Client: The target is the ribonuclease VapC, from a bacterium of the Terrabacteria group.

Its sequence is: MNFILDTDICIYWLKGNATVRDRFYKAGASEIAISVITIAELFYGAYNSARMNENLGQVETFTNGIDILQLSLVALRKFGEMKSTLQKSGQLITDFDLLIASTAIAENRVLVTNNIKHFDRISELKLENWLLA

The starting design, an 82-residue minibinder, is: SDEEKIERIIKAIELALKVDLPDDVSVDTLVFMIGLFIKKAKSIVKGGDKKTEKKLKKLLKKYNEEAPTFEKKVKKKEEKNQ

This is the structural model for those sequences.
Amino acid sequence: MNFILDTDICIYWLKGNATVRDRFYKAGASEIAISVITIAELFYGAYNSARMNENLGQVETFTNGIDILQLSLVALRKFGEMKSTLQKSGQLITDFDLLIASTAIAENRVLVTNNIKHFDRISELKLENWLLA
Amino acid sequence: SDEEKIERIIKAIELALKVDLPDDVSVDTLVFMIGLFIKKAKSIVKGGDKKTEKKLKKLLKKYNEEAPTFEKKVKKKEEKNQ
């Protein structure tokens, strides 16, 4: 099963969370990717952190070793459709989260996140929470 | 491509080995990343691409040459945290 990690899961992994690291190891690094949106958020977090140089080094190491999913035209079309649907039902989420979700759907990957309540409004989206053993 | 993935893994390990390790940064995250990314690179090479295999051999040679220095950094940090 192929996975895409949400930004919050990546942060738990980088900070040494044992449950997330075990699930990452069991899934296998070849089955796991992140979107360019998560890369942007990780670098923002690193530049905004107290230990900037160390966190930049870890983020650079992580993002260079993991598979990266670009924003495909299929994902961007899905983004527009989902945003329109969610707006009409008053259930909007942020554009960054919606781009990550649309990438997950377009790439047929399970989105791994701790924000299940945030994403479960998107019925097409397959979700897991790796903080739960 | 497999070649692109291997090139990025090589860069990731090179970055991990060059990270300056201040007293309060855990080294175990970097060590874990190196091991995980080597395992990923070996999985890609089992796909049979000779060009990718040559790059993995270069990576492993470089890692083995730099490992004693990296192990010294880990030991120094662990001693300070005791």
């Amino acid at each position: 099963m192929n996975f895409i990690l949400d930004t919050d899961i990546c942060i738990y992994w980088l900070k040494g969370n044992a449950t997330v690291r075990d699930r990452f190891y069991k899934a296998g690094a070849s089955e796991i990717a992140i979107s360019v949106i998560t890369i942007a958020e990780l670098f923002y977090g690193a530049y905004n952190s107290a230990r900037m140089n160390e966190n930049l080094g870890q983020v650079e190491t992580f993002t260079n070793g993991i598979d990266i999913l670009q924003l495909s035209l299929v994902a961007l079309r899905k983004f527009g459709e989902m945003k329109s649907t969610l707006q009409k039902s008053g259930q909007l989420i942020t554009d960054f989260d919606l781009l990550i979700a649309s990438t997950a759907i377009a790439e047929n990957r399970v989105l791994v996140t701790n924000n299940i309540k945030h994403f479960d409004r998107i019925s097409e989206l397959k979700l897991e929470n790796w903080l739960l053993a | 491509s497999d070649e692109e993935k291997i090139e990025r893994i090589i860069k990731a390990i090179e970055l991990a080995l060059k990270v300056d390790l201040p007293d309060d940064v855990s080294v175990d995250t970097l060590v874990f990343m190196i091991g995980l990314f080597i395992k990923k690179a070996k999985s890609i090479v089992k796909g049979g691409d000779k060009k990718t295999e040559k790059k993995l051999k270069k990576l492993l040679k470089k890692y083995n040459e730099e490992a004693p220095t990296f192990e010294k950094k880990v030991k120094k940090k662990e001693e300070k945290n005791q």

Where does it sit?

Consultant: On a mostly helical surface, formed by target residues between Trp13 and Ser30 and between Arg51 and Ile68. The binder meets it with its first two helices and the loop joining them. All structures and outcomes here are model predictions, so experiments might show different effects on binding.

Client: Call the best design so far the baseline, with each candidate built on it. What happens with Ile9Gln and Phe32His?

Consultant: The binder's Ile9, in helix 1, only grazes target Asn64 and Gly65, while Phe32, in helix 2, rests against target Trp13 and Arg21. The pair scores below the baseline and yields no reliable pose. Smaller, more polar histidine may cover that patch less well, but either substitution could be responsible.

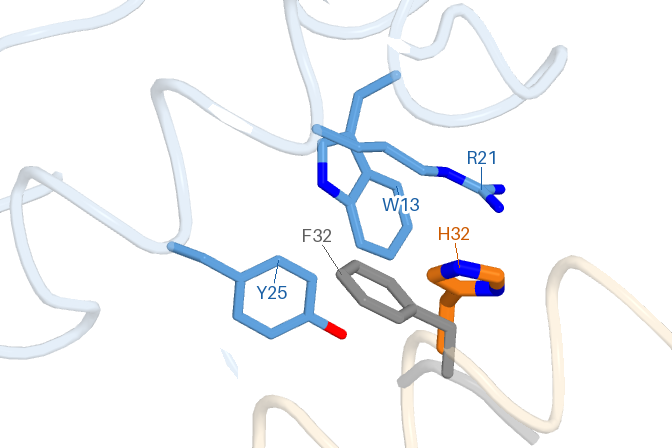
Phe32His beside target Trp13, Arg21 and Tyr25, with the old side chain in gray, the new one in orange and target residues in blue. Here and below, any dashes link polar atoms that lie close in one sampled model; the description keeps to bonds found in a majority of the models.

Client: How about Pro22Gly with Leu30Ile?

Consultant: Pro22, in the binder's loop, leans on target Glu54, and Leu30, in helix 2, brushes target Gln58 and Thr61. This candidate scores above the baseline, so both substitutions are kept. Gly22 hardly reaches the target and Ile30 makes no lasting contact. Elsewhere, binder Val25 settles against target Gln58, and binder Leu15 takes over from Ala12 against target Thr61. Removing the rigid proline may let the loop fit better, though its effect is not isolated.

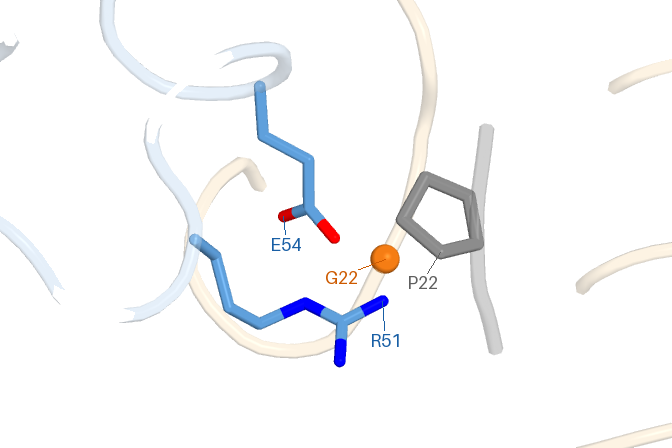
Pro22Gly near target Arg51 and Glu54.

Client: And Leu21Lys with Leu36Gly?

Consultant: Leu21, in the loop, just reaches target Glu54, while Leu36, in helix 2, lies against target Trp13 and Phe24. The result scores far below the baseline, and the binder cannot be placed with confidence. Glycine removes the nonpolar side chain and tends to destabilize helices, a plausible cause, although the new lysine may also contribute.

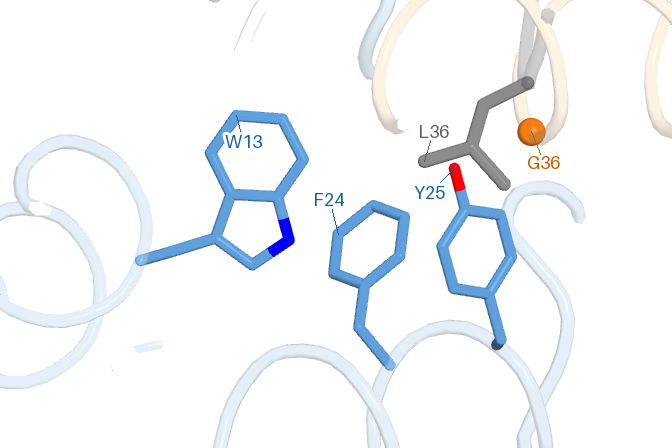
Leu36Gly with target Trp13, Phe24 and Tyr25.

Client: What does Ser26Asn do?

Consultant: Ser26 is a binder loop residue with no consistent target contact. Asparagine scores above the baseline and is carried forward. It rests against target Lys15, while binder Thr29 shifts its packing from target Arg21 to Trp13. The somewhat longer polar side chain probably spans a gap that serine cannot.

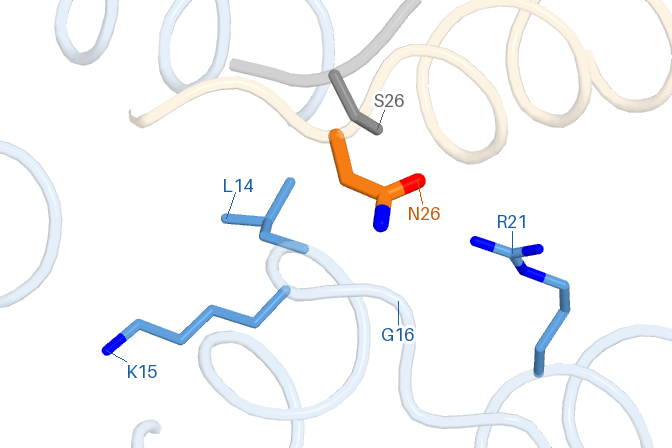
Ser26Asn alongside target Leu14, Lys15, Gly16 and Arg21.

Client: What about Leu15Lys in the binder?

Consultant: Leu15, in helix 1, sits against target Glu60 and Thr61. With lysine there, the design scores far below the baseline and has no dependable pose. A positive charge near a glutamate looks attractive, but the site seems to value leucine's branched, nonpolar bulk, which can cover the carbon atoms of even polar neighbors.

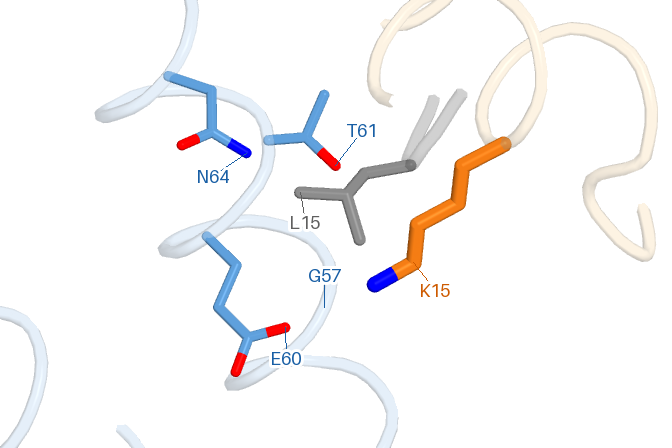
Leu15Lys facing target Gly57, Glu60, Thr61 and Asn64.

Client: How do Asp24Asn and Met33Glu fare?

Consultant: The loop's Asp24 touches target Arg51, hydrogen-bonds to Asn55, and bonds through its backbone to Glu54, whose like charge is close. Met33, in helix 2, nestles among target Trp13, Thr61 and Phe62. The candidate scores about level with the baseline, which stays as it is. Asn24 avoids the repulsion but loses the Asn55 bond. Glu33 touches and hydrogen-bonds to Trp13 but gives up Thr61 and Phe62. Gains and losses may cancel.

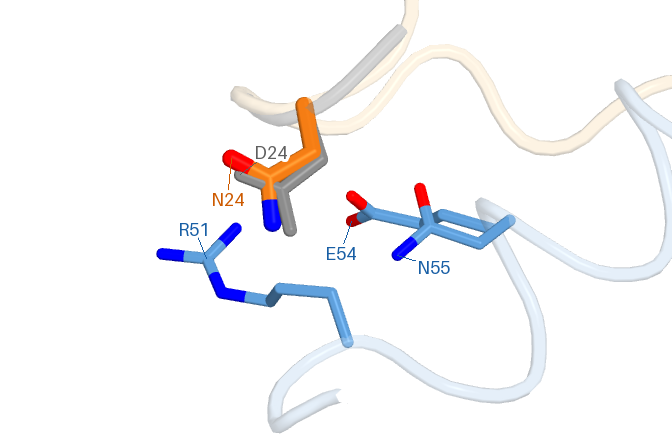
Asp24Asn with target Arg51, Glu54 and Asn55.

Client: And Leu36Ala?

Consultant: In the current baseline, the binder's Leu36 contacts target Phe24. Alanine scores above it and joins the design. Ala36 only skims target Phe24 and Ala29, while binder Lys40 gains contact with target Ser30 and binder Phe37 leaves target Thr61. A smaller side chain may let helix 2 seat more comfortably. Leucine's bulk appears dispensable, and alanine, unlike glycine, supports a helix well.

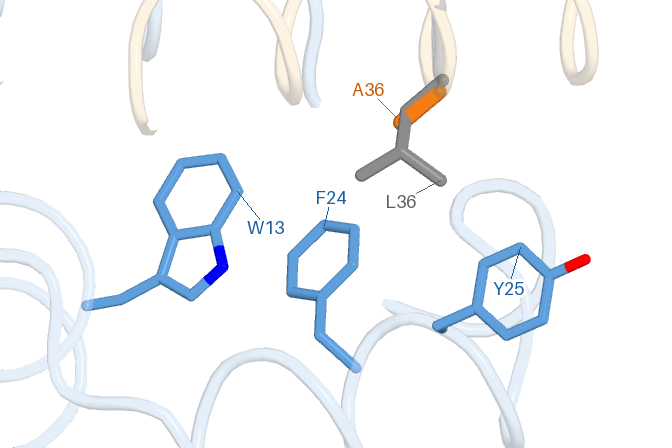
Leu36Ala beside target Trp13, Phe24 and Tyr25.

Client: What comes of Ala16Ile with Asp23Asn?

Consultant: Ala16, in helix 1, lightly touches target Thr61, and the loop's Asp23 forms a salt bridge with target Arg51. Together the substitutions score far below the baseline. Ile16 presses on Thr61, Asn23 loses hold of the target, and binder Asp24 drops its hydrogen bonds to target Glu54 and Asn55. Removing the charge may loosen the loop, or isoleucine may crowd the helix; the pairing leaves both possible.

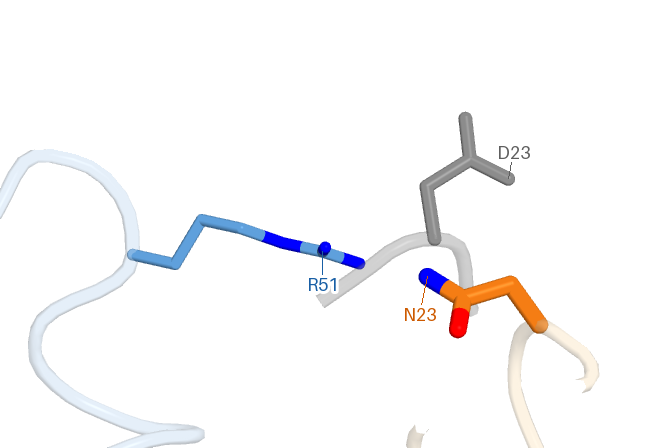
Asp23Asn near target Arg51, with the old binder laid onto the new pose.

Client: Suppose the substitutions are Arg8Glu and Ile13Val.

Consultant: Both are in binder helix 1. Arg8 hydrogen-bonds to the backbone of target Thr63, Asn64 and Ile66 and lies along Asn64 and Ile68, whereas Ile13 has no regular target partner. This one scores far below the baseline, without a trustworthy pose. Arg8Glu is the likelier cause: glutamate cannot donate hydrogen bonds to backbone carbonyls, and it brings negative charge near target Asp67. An effect of valine on the fold remains possible.

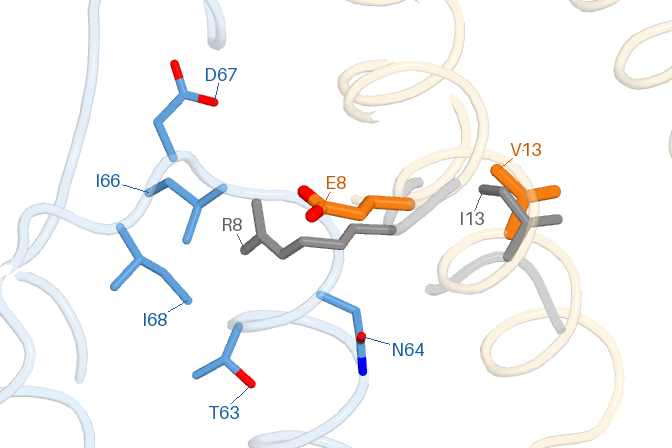
Arg8Glu and Ile13Val with target Thr63, Asn64, Ile66, Asp67 and Ile68.

Client: What if Ile9Gln is paired with Asn26Gln?

Consultant: Both binder residues make only faint contacts here, Ile9 with target Asn64 and Gly65, and Asn26 with target Leu14, Lys15, Gly16, Arg21 and Gln58. The candidate scores below the baseline. Gln9 now rests on Gly65, Gln26 grazes only Lys15 and Gly16, and some packing is added elsewhere, so the contacts do not readily explain the drop. Both candidates containing Ile9Gln fall short, but neither tests it alone.

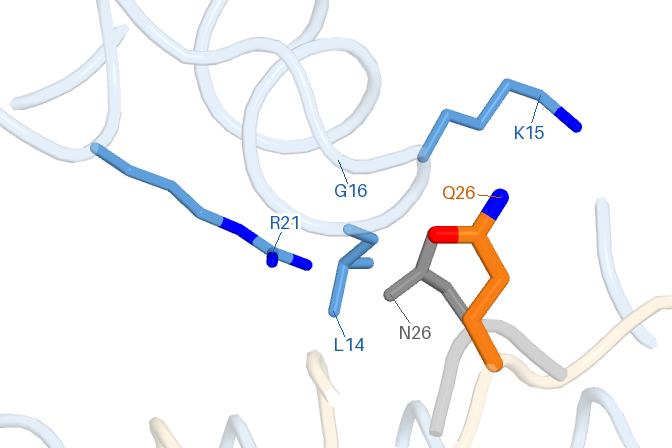
Asn26Gln near target Leu14, Lys15, Gly16 and Arg21.

Client: How about Val19Leu with Ile30Leu?

Consultant: Val19, in the loop, sits on target Gly57. Ile30, which here returns to its starting leucine, brushes target Gln58. The pair scores above the baseline and replaces it. Leu19 covers both Gly57 and Gln58, while Leu30 just reaches target Thr61. Binder Ala12 and Asn26 regain their packing against target Thr61 and Lys15, respectively. Glycine leaves room on a helix surface that the longer leucine plausibly fills, though the credit may be shared.

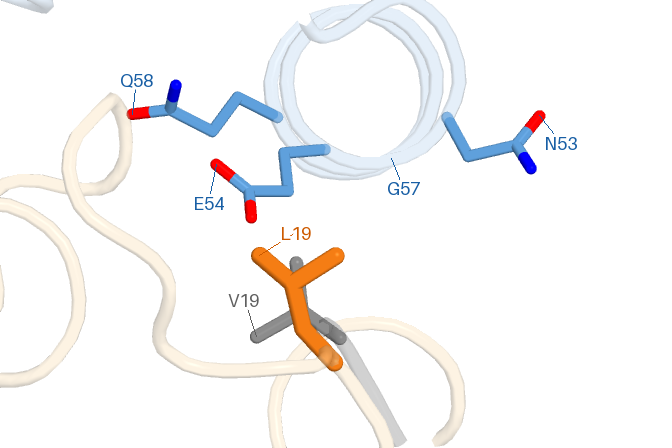
Val19Leu facing target Asn53, Glu54, Gly57 and Gln58.

Client: And Leu15Lys together with Ala16Thr?

Consultant: The binder's Leu15 lies against target Glu60, and Ala16 skims target Thr61. The combination scores far below the baseline, and no convincing pose emerges. Leu15Lys alone already has a large cost, so this says little about threonine except that it offers no rescue.

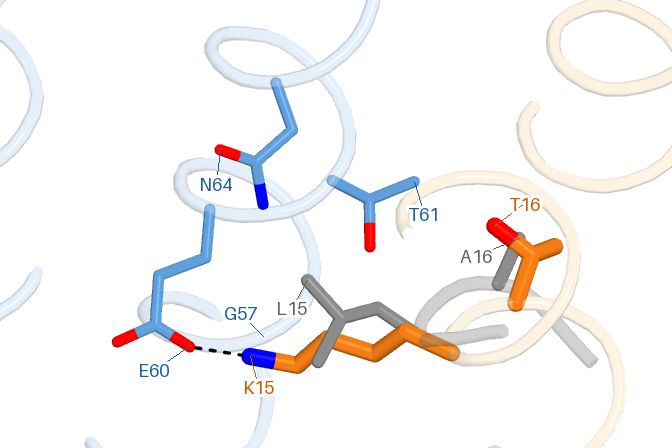
Leu15Lys and Ala16Thr with target Gly57, Glu60, Thr61 and Asn64.

Client: What about Ala16Glu by itself?

Consultant: Ala16 has only that light contact with target Thr61. Glutamate scores far below the baseline, leaving the binder's placement uncertain. There may be too little room, or too little water, for a larger, charged group. A preference for small size would also fit the isoleucine and threonine candidates. Sparse contact does not mean a position is free to change.

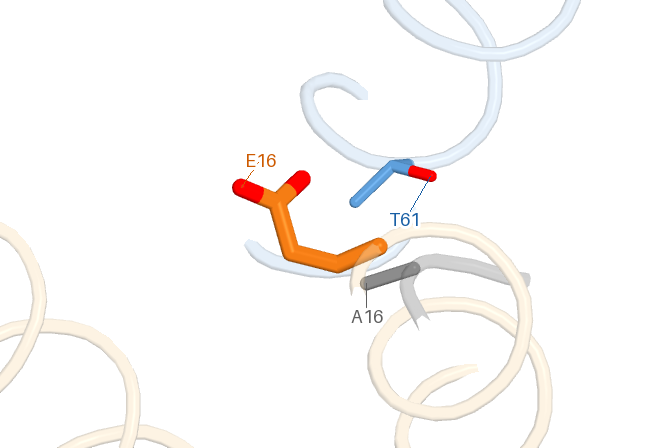
Ala16Glu beside target Thr61.

Client: How does Phe32Lys do?

Consultant: The ring of binder Phe32 now lies against target Arg21 and Tyr25. Replacing it gives a design that scores far below the baseline. Lys32 still touches both, but puts a positive charge beside Arg21. Binder Asp24 loses its hydrogen bonds to target Glu54, Asn55 and Gln58, and new salt bridges, from binder Asp24 to target Arg51 and binder Asp28 to Arg21, do not compensate. As with histidine, the inference is that a large nonpolar ring suits these flat side chains better.

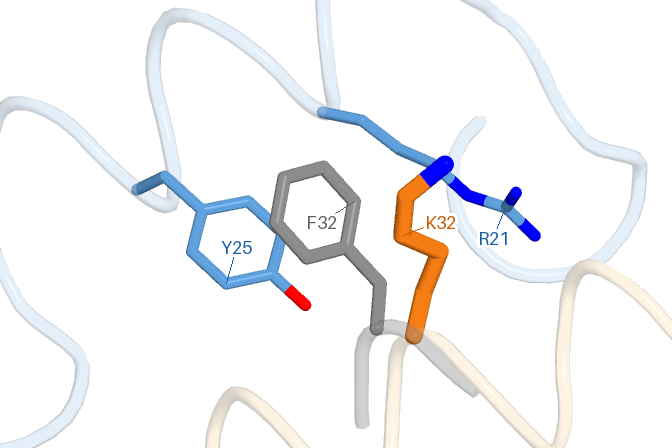
Phe32Lys with target Arg21 and Tyr25.

Client: And Ala12Arg with Asp23Glu?

Consultant: Ala12, in helix 1, is tucked against target Thr61 and Asn64, while binder Asp23 pairs with target Arg51. This candidate scores far below the baseline and lacks a reliable pose. Arginine probably cannot fit where alanine lets the helices approach closely, but the longer acid at position 23 may matter too.

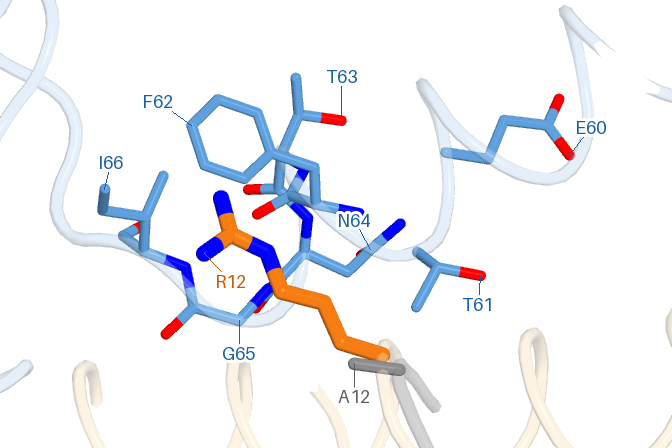
Ala12Arg near target Glu60 through Ile66, with the variant laid onto the earlier design's pose.

Client: What does Lys55Leu do?

Consultant: Lys55, in binder helix 3, has no persistent contact with the target. Leucine scores about the same as the baseline and is not adopted. It finds no partner either, so the position is probably too remote to matter much.

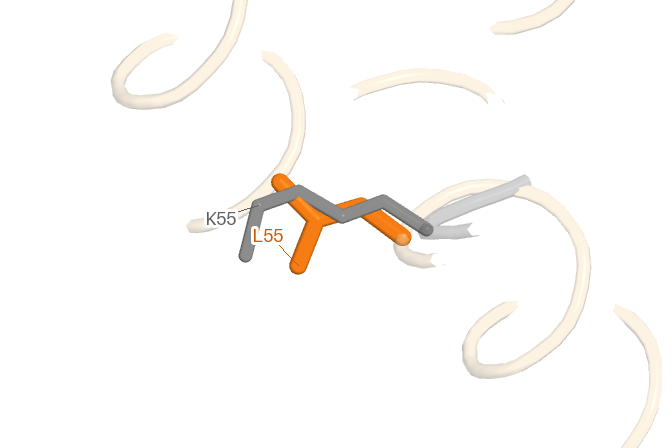
Lys55Leu, with no target residue close enough to be drawn.

Client: How about Asp23Glu with Asp28Trp?

Consultant: The binder's Asp23 has its salt bridge to target Arg51, and Asp28, in helix 2, grazes target Arg21. The pair scores far below the baseline. Glu23 keeps the bridge and Trp28 still hardly meets Arg21, while binder Ala12 and Asn26 lose their packing on target Thr61 and Lys15. Those modest changes do not fully explain so large a fall. A longer acid could displace the loop, or the negative charge near Arg21 could be missed.

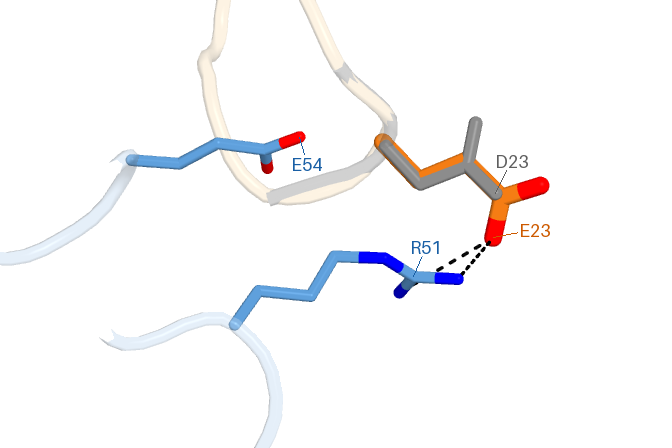
Asp23Glu near target Arg51 and Glu54.

Client: Which design is best overall?

Consultant: The one carrying Val19Leu, Pro22Gly, Ser26Asn and Leu36Ala, with position 30 back at leucine. It scores far above the start, and its interface is predicted with confidence.

Its sequence is: SDEEKIERIIKAIELALKLDLGDDVNVDTLVFMIGAFIKKAKSIVKGGDKKTEKKLKKLLKKYNEEAPTFEKKVKKKEEKNQ

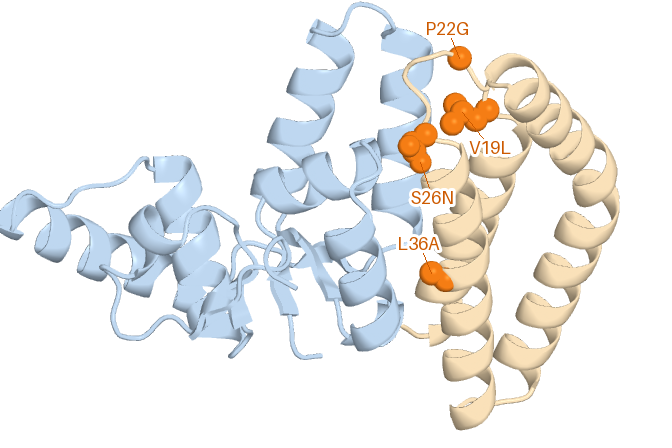
The whole final complex, with the target in pale blue, the binder in pale orange and side chains that differ from the start as orange spheres.

Client: So what does this target want from a binder?

Consultant: In helix 1, the predictions favor Arg8 donating hydrogen bonds to the target backbone, small alanines at 12 and 16 facing target Thr61, and nonpolar Leu15 against target Glu60. In the loop, they favor Leu19 over target Gly57, flexible Gly22, Asp23 paired with target Arg51, and Asn26 reaching target Lys15. In helix 2, they favor aromatic Phe32 against target Arg21 and Tyr25, and a small, helix-friendly residue at 36.

The binder's Met33 and Phe37 add nonpolar contact around target Phe62, though glutamate at 33 is tolerated alongside Asp24Asn. Binder Lys5 and Lys40 form salt bridges with target Asp67, but like Phe37 they are never varied.

The clearest things to avoid are lysine at binder positions 15 and 32 and glutamate at 16, each costly on its own. The preferences at 8, 12, 19, 22 and 23, and the caution against glycine at 36, rest on paired substitutions and are less certain. Overall, the predictions favor a close fit, with small residues where the helices meet and longer ones only where there is room.